The target is a Tir chaperone family protein from *Bordetella*; the chain shown may be one domain of it.

Target sequence: MSRYEHLLRNYAALLGLEPVQLLLATQEIMVEGITVSLILEGDENIGDIVFCTNLGIPAHSESLHVLMLQANALWAGTGGCTLGIQHGTGAVLIAGRTPLPLCHAKGFADMIGAFVDIALRWKSVIGGTTAVEPAAPSSPGAAAGLAFA

Starting binder, a 92-residue minibinder: SKRLKIIQRVFKDAKERFEKNGPEAERIIEELLNSSDPELREIGRRMREVFDELQRFLAESEEDEEDFEKLIDILARNNKLKVKLMKKLQSQ

In silico complex, binder last:
Amino acid sequence: MSRYEHLLRNYAALLGLEPVQLLLATQEIMVEGITVSLILEGDENIGDIVFCTNLGIPAHSESLHVLMLQANALWAGTGGCTLGIQHGTGAVLIAGRTPLPLCHAKGFADMIGAFVDIALRWKSVIGGTTAVEPAAPSSPGAAAGLAFA
Amino acid sequence: SKRLKIIQRVFKDAKERFEKNGPEAERIIEELLNSSDPELREIGRRMREVFDELQRFLAESEEDEEDFEKLIDILARNNKLKVKLMKKLQSQ
Repeated sequence: MSRYEHLLRNYAALLGLEPVQLLLATQEIMVEGITVSLILEGDENIGDIVFCTNLGIPAHSESLHVLMLQANALWAGTGGCTLGIQHGTGAVLIAGRTPLPLCHAKGFADMIGAFVDIALRWKSVIGGTTAVEPAAPSSPGAAAGLAFA
Repeated sequence: SKRLKIIQRVFKDAKERFEKNGPEAERIIEELLNSSDPELREIGRRMREVFDELQRFLAESEEDEEDFEKLIDILARNNKLKVKLMKKLQSQ
């Protein structure tokens, strides 16, 4: 059993997520309405985990992009994560990265919780003028909307 | 049993997500199939296969233990294609 699989199984056990096979297959975690996608980069024992969420396509404006760049600077407004624009769609992504050898279930859960808190703040900033439900998780341009599971 | 209830919940969630996201997924697959980039066309072709397989499977499944294993396999293959596409688009 790889370190990555072991981590996800222990994480699922810690949080009471059932069935763990679904987490292993989809590599997605739902926390407080935020879908966190996990992407293993490199080796399944010594590589990195990227954790990412799509916050949606903003209804406006170039001033939001400036705010995102200011927040990224020295990670002052992102809690150590990075805001970006998904190629092709214009959707806002927030992502972080952590070395897999440094992860254990409790620390990983704390990190995901902190990430979700930051993601929720930015979702609110992006959706400040949205009166209707955001369309971004199923947005057309990235095929990331193939998260049906 | 408790296990059967868990399996049935997974199938229910998969069907709901497929209904919600399916139309947009089809639009994306068609866009890939019409791309001038042959690598994107190949990804689209494979995504079409998994999409059609999942659609038929969800409609016909007995939602039992054997079918749960099949669903997990389909979802895993879908995730691998999604990651492959995302990495390809980011490299452009």

Every structure and every ranking below comes from computation; nobody has measured binding for any of these designs.

### Round 1: position 56

The change is lysine in place of Arg56, on the binder's second helix. Arg56 has no steady contact with the target, so this swaps one positively charged side chain for another away from the interface.

The variant ranks about level with the starting design, which remains the running best. Lys56 doesn't touch the target either, though the predicted pose shifts somewhat. The likely reason for the flat result is that the charge is kept at a position that makes no contact.

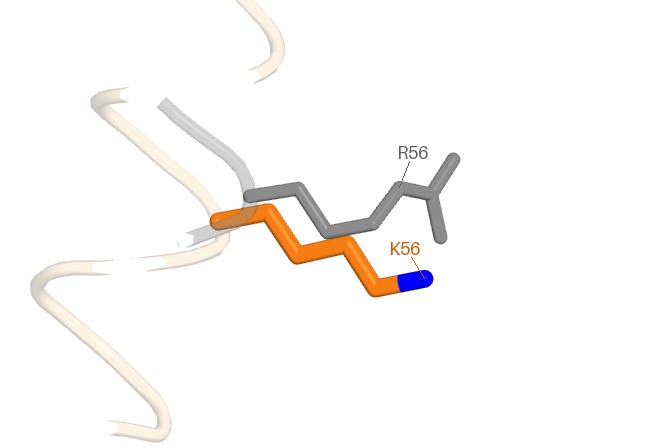
Lysine (orange) in place of Arg56 (gray); target residues are colored blue in these close-ups, but none is close enough to be drawn here. These views use one predicted model apiece and draw its polar contacts as dashes; the discussion ignores those that don't recur across predictions.

### Round 2: position 14

This change puts proline in place of Ala14, in the middle of the binder's first helix. Ala14 makes no steady contact itself, but its helix carries Ile6, Arg9 and Val10, which all meet the target around Glu18 and Pro19.

The proline variant ranks far worse, and the running best stays as it was. Pro14 gains no contact, and its neighbors move: Ile6 and Val10 leave the target's Pro19 for Val31, Leu17 and Leu23, while Arg9 loses its hydrogen bond to the backbone of Glu18. Proline is a poor fit inside a helix, so the damage probably comes through the helix's shape.

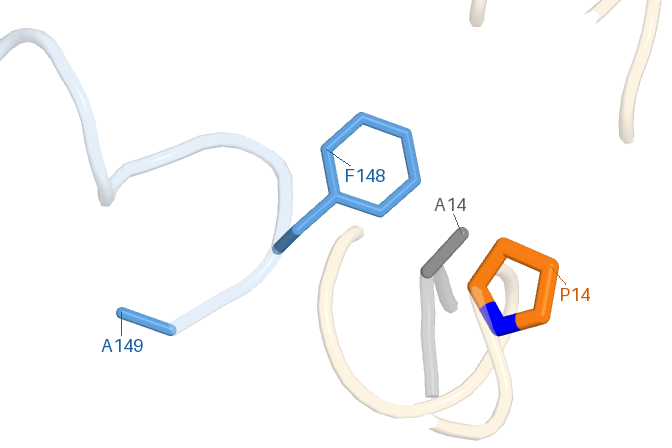
Proline in place of Ala14, with the target's Phe148 and Ala149.

### Round 3: position 87

Here the change is arginine in place of Lys87, near the end of the third helix. Lys87 only grazes the target's Ile39 and Leu40.

The prediction calls it a tie, so Lys87 stays. Arg87 does form a hydrogen bond to the backbone of the target's Leu40, but that isn't matched by a better ranking. The positive charge is the same before and after, and the extra bond at this edge may simply add little.

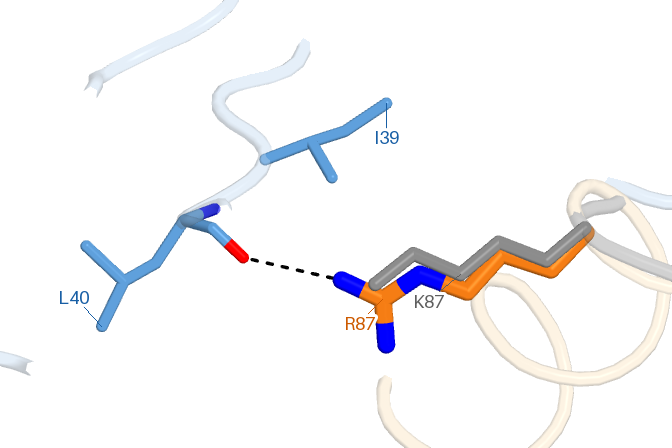
Arginine in place of Lys87, with the target's Ile39 and Leu40.

### Round 4: position 14 again

Now the change is phenylalanine in place of Ala14. The starting point is the same small side chain with no steady contact, but this time the replacement is large and aromatic and can sit in a helix.

The variant is predicted to bind about as well as the running best, which is kept. Phe14 packs against the target's Leu22, the pose shifts, and the binder's Lys82 picks up contact with Leu146. The contacts alone don't say why these gains bring no improvement. Next to round 2, though, the result suggests that the trouble there was proline itself rather than any change at Ala14.

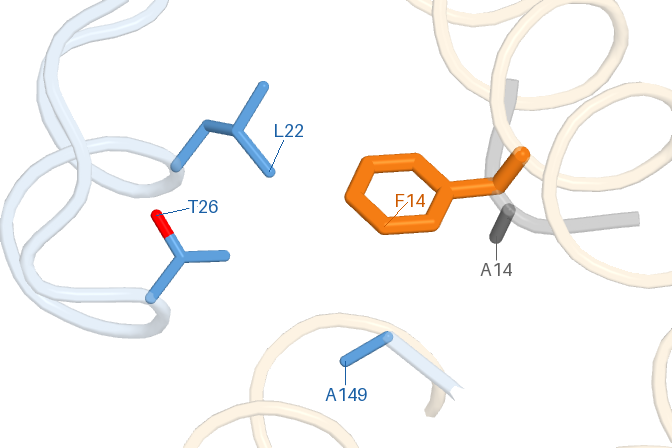
Phenylalanine in place of Ala14, with the target's Leu22, Thr26 and Ala149.

### Round 5: positions 2 and 25

Two changes come together, both on the first helix: arginine in place of Lys2, and glycine in place of Ala25. Lys2 forms a salt bridge with the target's Glu18. Ala25 packs against Leu146 and Phe148.

The pair is a better predicted binder than the starting design, and becomes the running best. Arg2 keeps the salt bridge with Glu18, while Gly25 is left with only a slight touch on Phe148. Elsewhere, the binder's Asn21 gains packing on Ala147 and a hydrogen bond to its backbone, and Leu54 reaches Ala149. The smaller glycine may let the helix settle closer to this part of the target, but the two changes were never separated, so neither can take the credit.

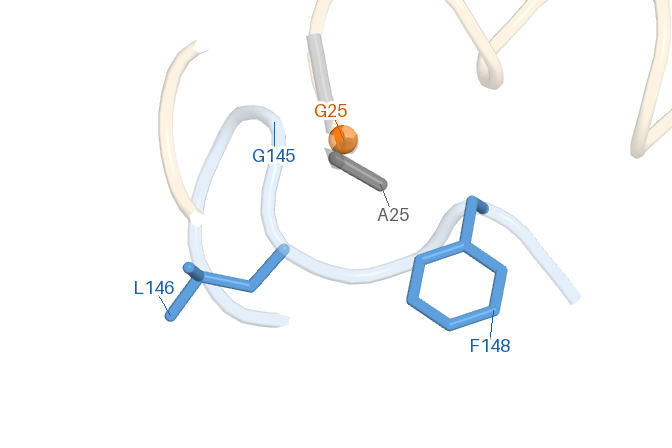
Glycine in place of Ala25, with the target's Gly145, Leu146 and Phe148.

### Round 6: position 46

The next change, made on the design with Arg2 and Gly25, is lysine in place of Arg46. This second-helix residue has no steady contact with the target.

It makes no real difference to the ranking, and the running best is unchanged. Lys46 makes no steady contact either. As at position 56, a like-charged swap away from the interface appears to be tolerated.

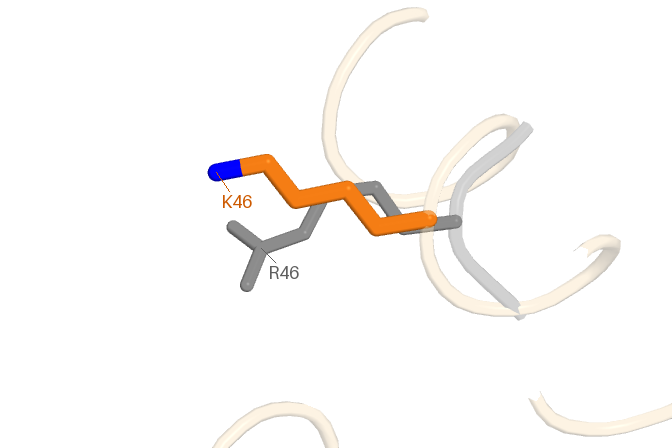
Lysine in place of Arg46, with no target residue close enough to be drawn.

### Round 7: positions 18 and 87

This round pairs leucine in place of Phe18 with glutamate in place of Lys87. Phe18, on the first helix, packs against the target's Phe148. Lys87, on the third, lightly touches Ile39, Leu40 and Glu41.

Together they are predicted to diminish binding, so neither is carried forward. Leu18 loses the contact with Phe148, Glu87 loses its light touches, and the pose shifts. Two causes are plausible: leucine lacks the aromatic ring that met Phe148, and glutamate brings a negative charge near the target's own Glu41. The round can't say which matters more.

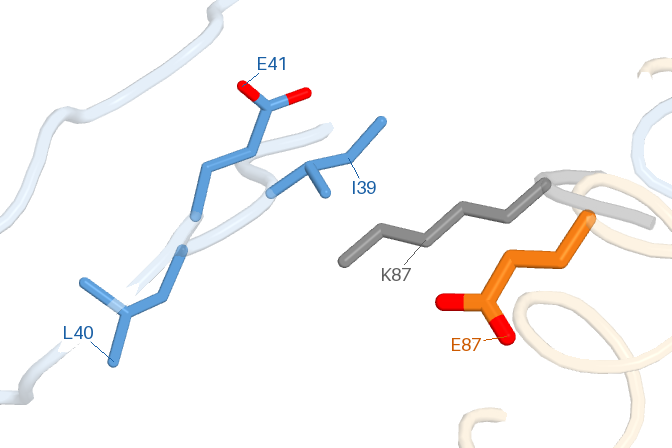
Glutamate in place of Lys87, with the target's Ile39, Leu40 and Glu41.

### Round 8: position 51

The change is tyrosine in place of Phe51, which adds a polar hydroxyl to an aromatic ring. Phe51 sits on the second helix and packs against the target's Phe148.

The ranking barely moves, and Phe51 stays in the running best. Tyr51 no longer makes steady contact with the target, so a lost contact here has no visible cost. One possible reason is that other binder residues still cover Phe148.

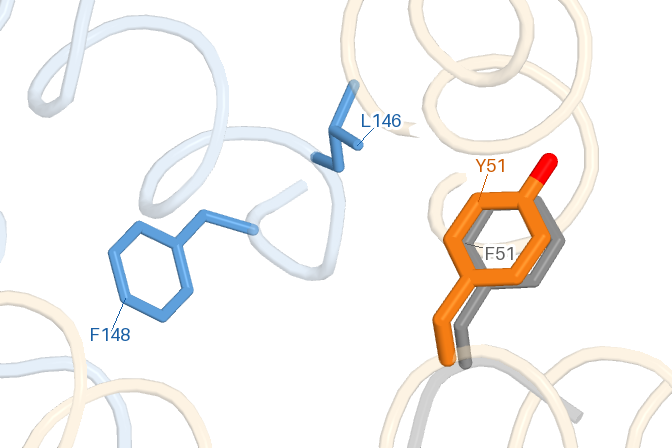
Tyrosine in place of Phe51, with the target's Leu146 and Phe148.

### Round 9: position 19

Here alanine goes in place of Glu19, on the first helix. Glu19 doesn't touch the target, but it lies close in sequence to Arg17 and Asn21, which do.

The variant comes out ahead in the prediction and becomes the new running best, now carrying Arg2, Ala19 and Gly25. Ala19 makes no contact of its own. The visible gain is at the binder's Arg17, which now packs on the target's Ala147 and hydrogen-bonds to its backbone. Removing a nearby negative charge may leave Arg17 freer to face the target, though the contacts don't prove that link.

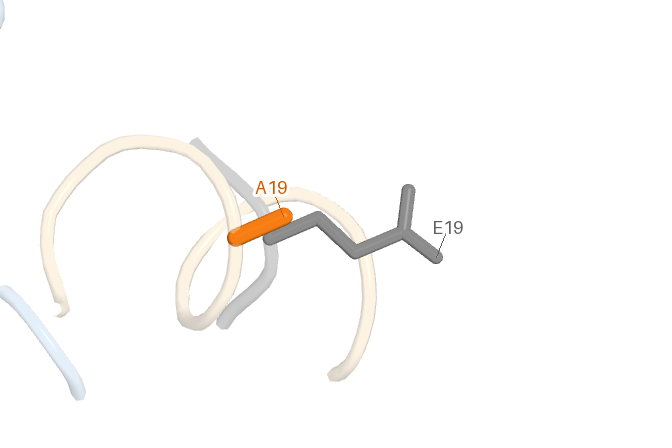
Alanine in place of Glu19, with no target residue close enough to be drawn.

### Round 10: position 78

The change is leucine in place of Asn78, on the third helix. Asn78 packs against the target's Phe148 and Ala149, and leucine would make the spot more hydrophobic.

The leucine variant is a poorer predicted binder, and Asn78 is retained. Leu78 still meets Phe148 but not Ala149. Arg17 loses both its packing on Ala147 and its backbone hydrogen bond there, and Ile72 loses contact with Ala25 of the target. A likely reason is that this spot suits a polar side chain better than a purely greasy one.

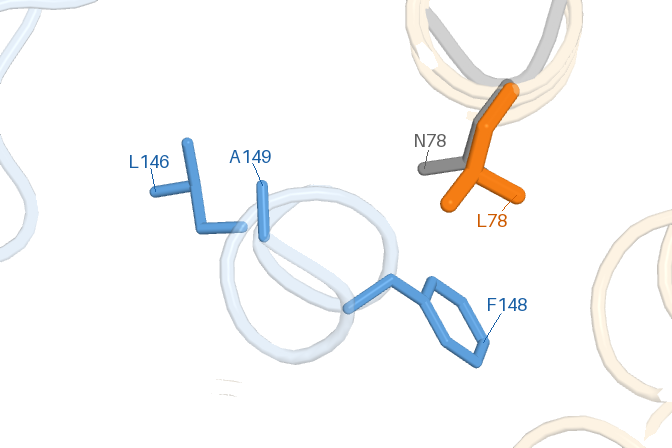
Leucine in place of Asn78, with the target's Leu146, Phe148 and Ala149.

### Round 11: positions 75 and 82

Two third-helix changes are made at once: asparagine in place of Leu75, and arginine in place of Lys82. Leu75 packs against the target's Thr26 and Ala149. Lys82 forms a salt bridge with Glu28 and packs on Leu146.

This pair falls far behind in the prediction, and the running best stands. The model can't place the variant reliably, so its new contacts can't be read. Arginine keeps the positive charge, whereas asparagine puts a polar group where a hydrophobic one packed. That makes the Leu75 change the likelier culprit, but the round doesn't isolate it.

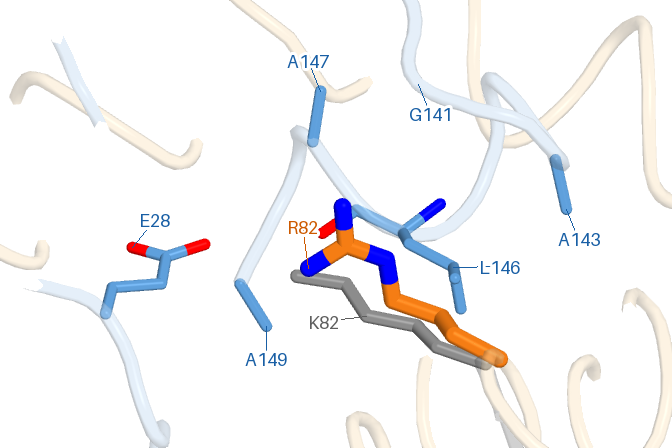
Arginine in place of Lys82, laid onto the earlier design's pose, with the target's Glu28, Gly141, Ala143, Leu146, Ala147 and Ala149.

### Round 12: positions 21 and 87

This round combines arginine in place of Asn21 with glutamate in place of Lys87. Asn21 packs on the target's Ala147 and Phe148 and hydrogen-bonds to the backbone of Ala147. Lys87 just brushes Ile39.

The double change is expected to reduce affinity by a large margin, and is dropped. Yet Arg21 looks busy: it forms a salt bridge with Glu28, packs on Ala147 and Phe148, and hydrogen-bonds to the backbone of Ala149. Meanwhile the pose shifts, Arg17 loses its contacts with Ala147, Ile28 moves from Gly145 to Ala143, and Glu87 touches nothing steadily. The bulkier, charged Arg21 may disturb its neighbors, but Glu87 could share the blame.

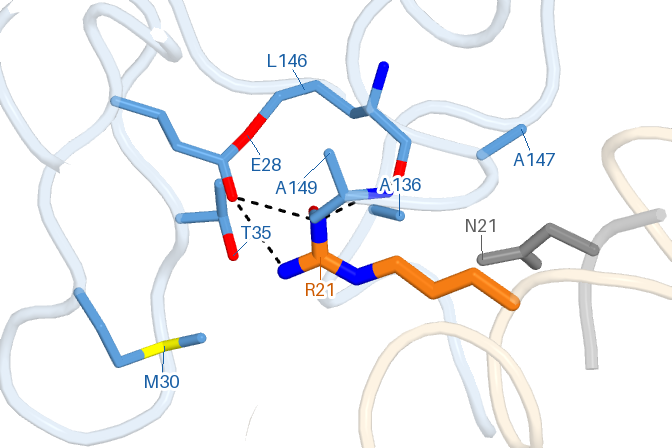
Arginine in place of Asn21, with the target's Glu28, Met30, Thr35, Ala136, Leu146, Ala147 and Ala149.

### Round 13: positions 10 and 75

The changes are tyrosine in place of Val10 and threonine in place of Leu75. Val10, on the first helix, packs on the target's Pro19. Leu75 packs on Thr26 and Ala149.

The result ranks far worse than the running best, which is kept. Again no dependable placement emerges, so there are no new contacts to interpret. Threonine is smaller and more polar than leucine, which may weaken the packing, but the larger tyrosine could equally be at fault.

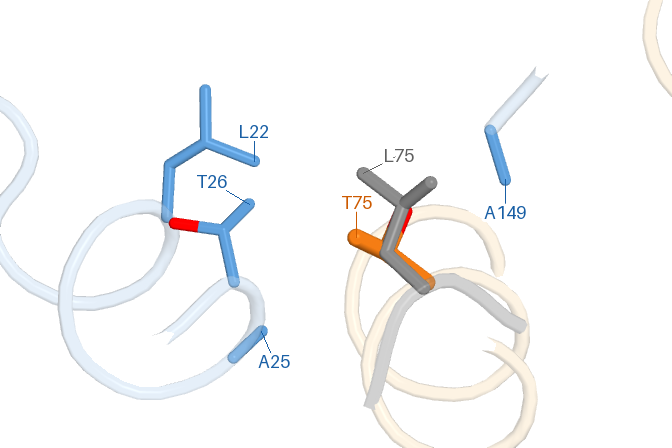
Threonine in place of Leu75, with the target's Leu22, Ala25, Thr26 and Ala149.

### Round 14: positions 24 and 78

Valine goes in place of Glu24, on the first helix, along with isoleucine in place of Asn78. Glu24 has no steady contact; Asn78 packs on the target's Phe148 and Ala149.

The pair comes out behind in the prediction, and both original residues stay. Val24 gains packing on Pro137, and Ile28 swaps Gly145 for that same proline. Ile78 keeps Phe148 but loses Ala149, Phe18 loses Phe148, and Arg17 loses its hydrogen bond to the backbone of Ala147. Isoleucine repeats leucine's loss of polarity at position 78, a plausible reason, although Val24 may contribute.

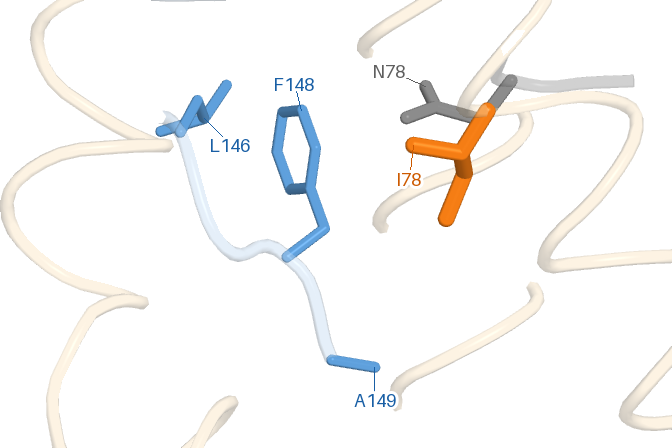
Isoleucine in place of Asn78, with the target's Leu146, Phe148 and Ala149.

### Round 15: position 31

The change is aspartate in place of Glu31, on the first helix. Glu31 makes no steady contact with the target.

The two designs rank about equally, so Glu31 stays. Asp31 makes no steady contact either. The negative charge is preserved away from the interface, which probably explains the small effect.

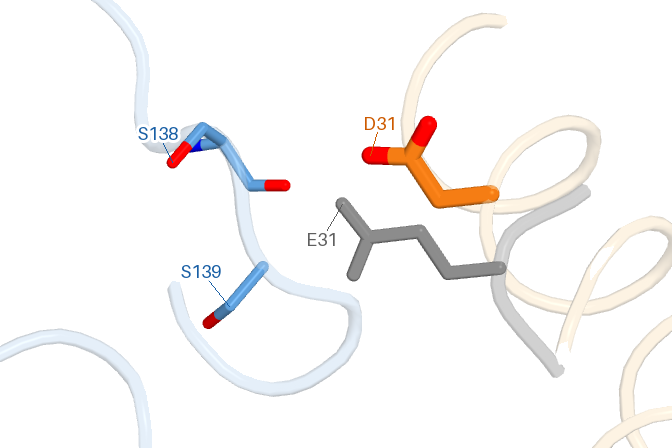
Aspartate in place of Glu31, with the target's Ser138 and Ser139.

### The overall best

The best design is the one from round 9, with Arg2, Ala19 and Gly25. It is a better predicted binder than the starting design.

Final binder sequence: SRRLKIIQRVFKDAKERFAKNGPEGERIIEELLNSSDPELREIGRRMREVFDELQRFLAESEEDEEDFEKLIDILARNNKLKVKLMKKLQSQ

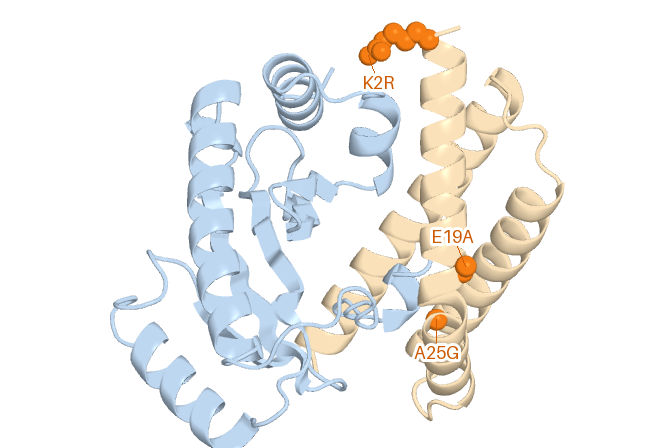
The whole final complex, with the target in pale blue, the binder in pale orange, and the side chains that differ from the start as orange spheres.

### What this target wants from a binder

The predictions favor a hydrophobic core with polar and charged contacts around it. On the third helix, Leu75 packs on the target's Thr26 and Ala149, and both rounds that replaced it with a more polar residue went badly, though each carried a second change. Ile72 and Phe68 pack nearby, but were never tested.

Around the target's Phe148, the predictions favor keeping Phe18, with the caution that its leucine swap was paired. Phe51 is more forgiving, since tyrosine does about as well. Asn78 is best left polar: leucine alone ranks worse, and isoleucine does too in a pair.

For charge, a positive residue at position 2 suits the target's Glu18, and Lys82 suits Glu28. At position 87, lysine and arginine are equivalent, while both rounds with glutamate lost ground alongside other changes. Arg17 and Asn21 reach the backbone of Ala147, and the better designs keep those contacts.

Avoid proline in the middle of the first helix. Don't judge a change by its own new contacts alone, either: Phe14 and Arg21 both gained some without improving the ranking, while Ala19 helped without touching the target.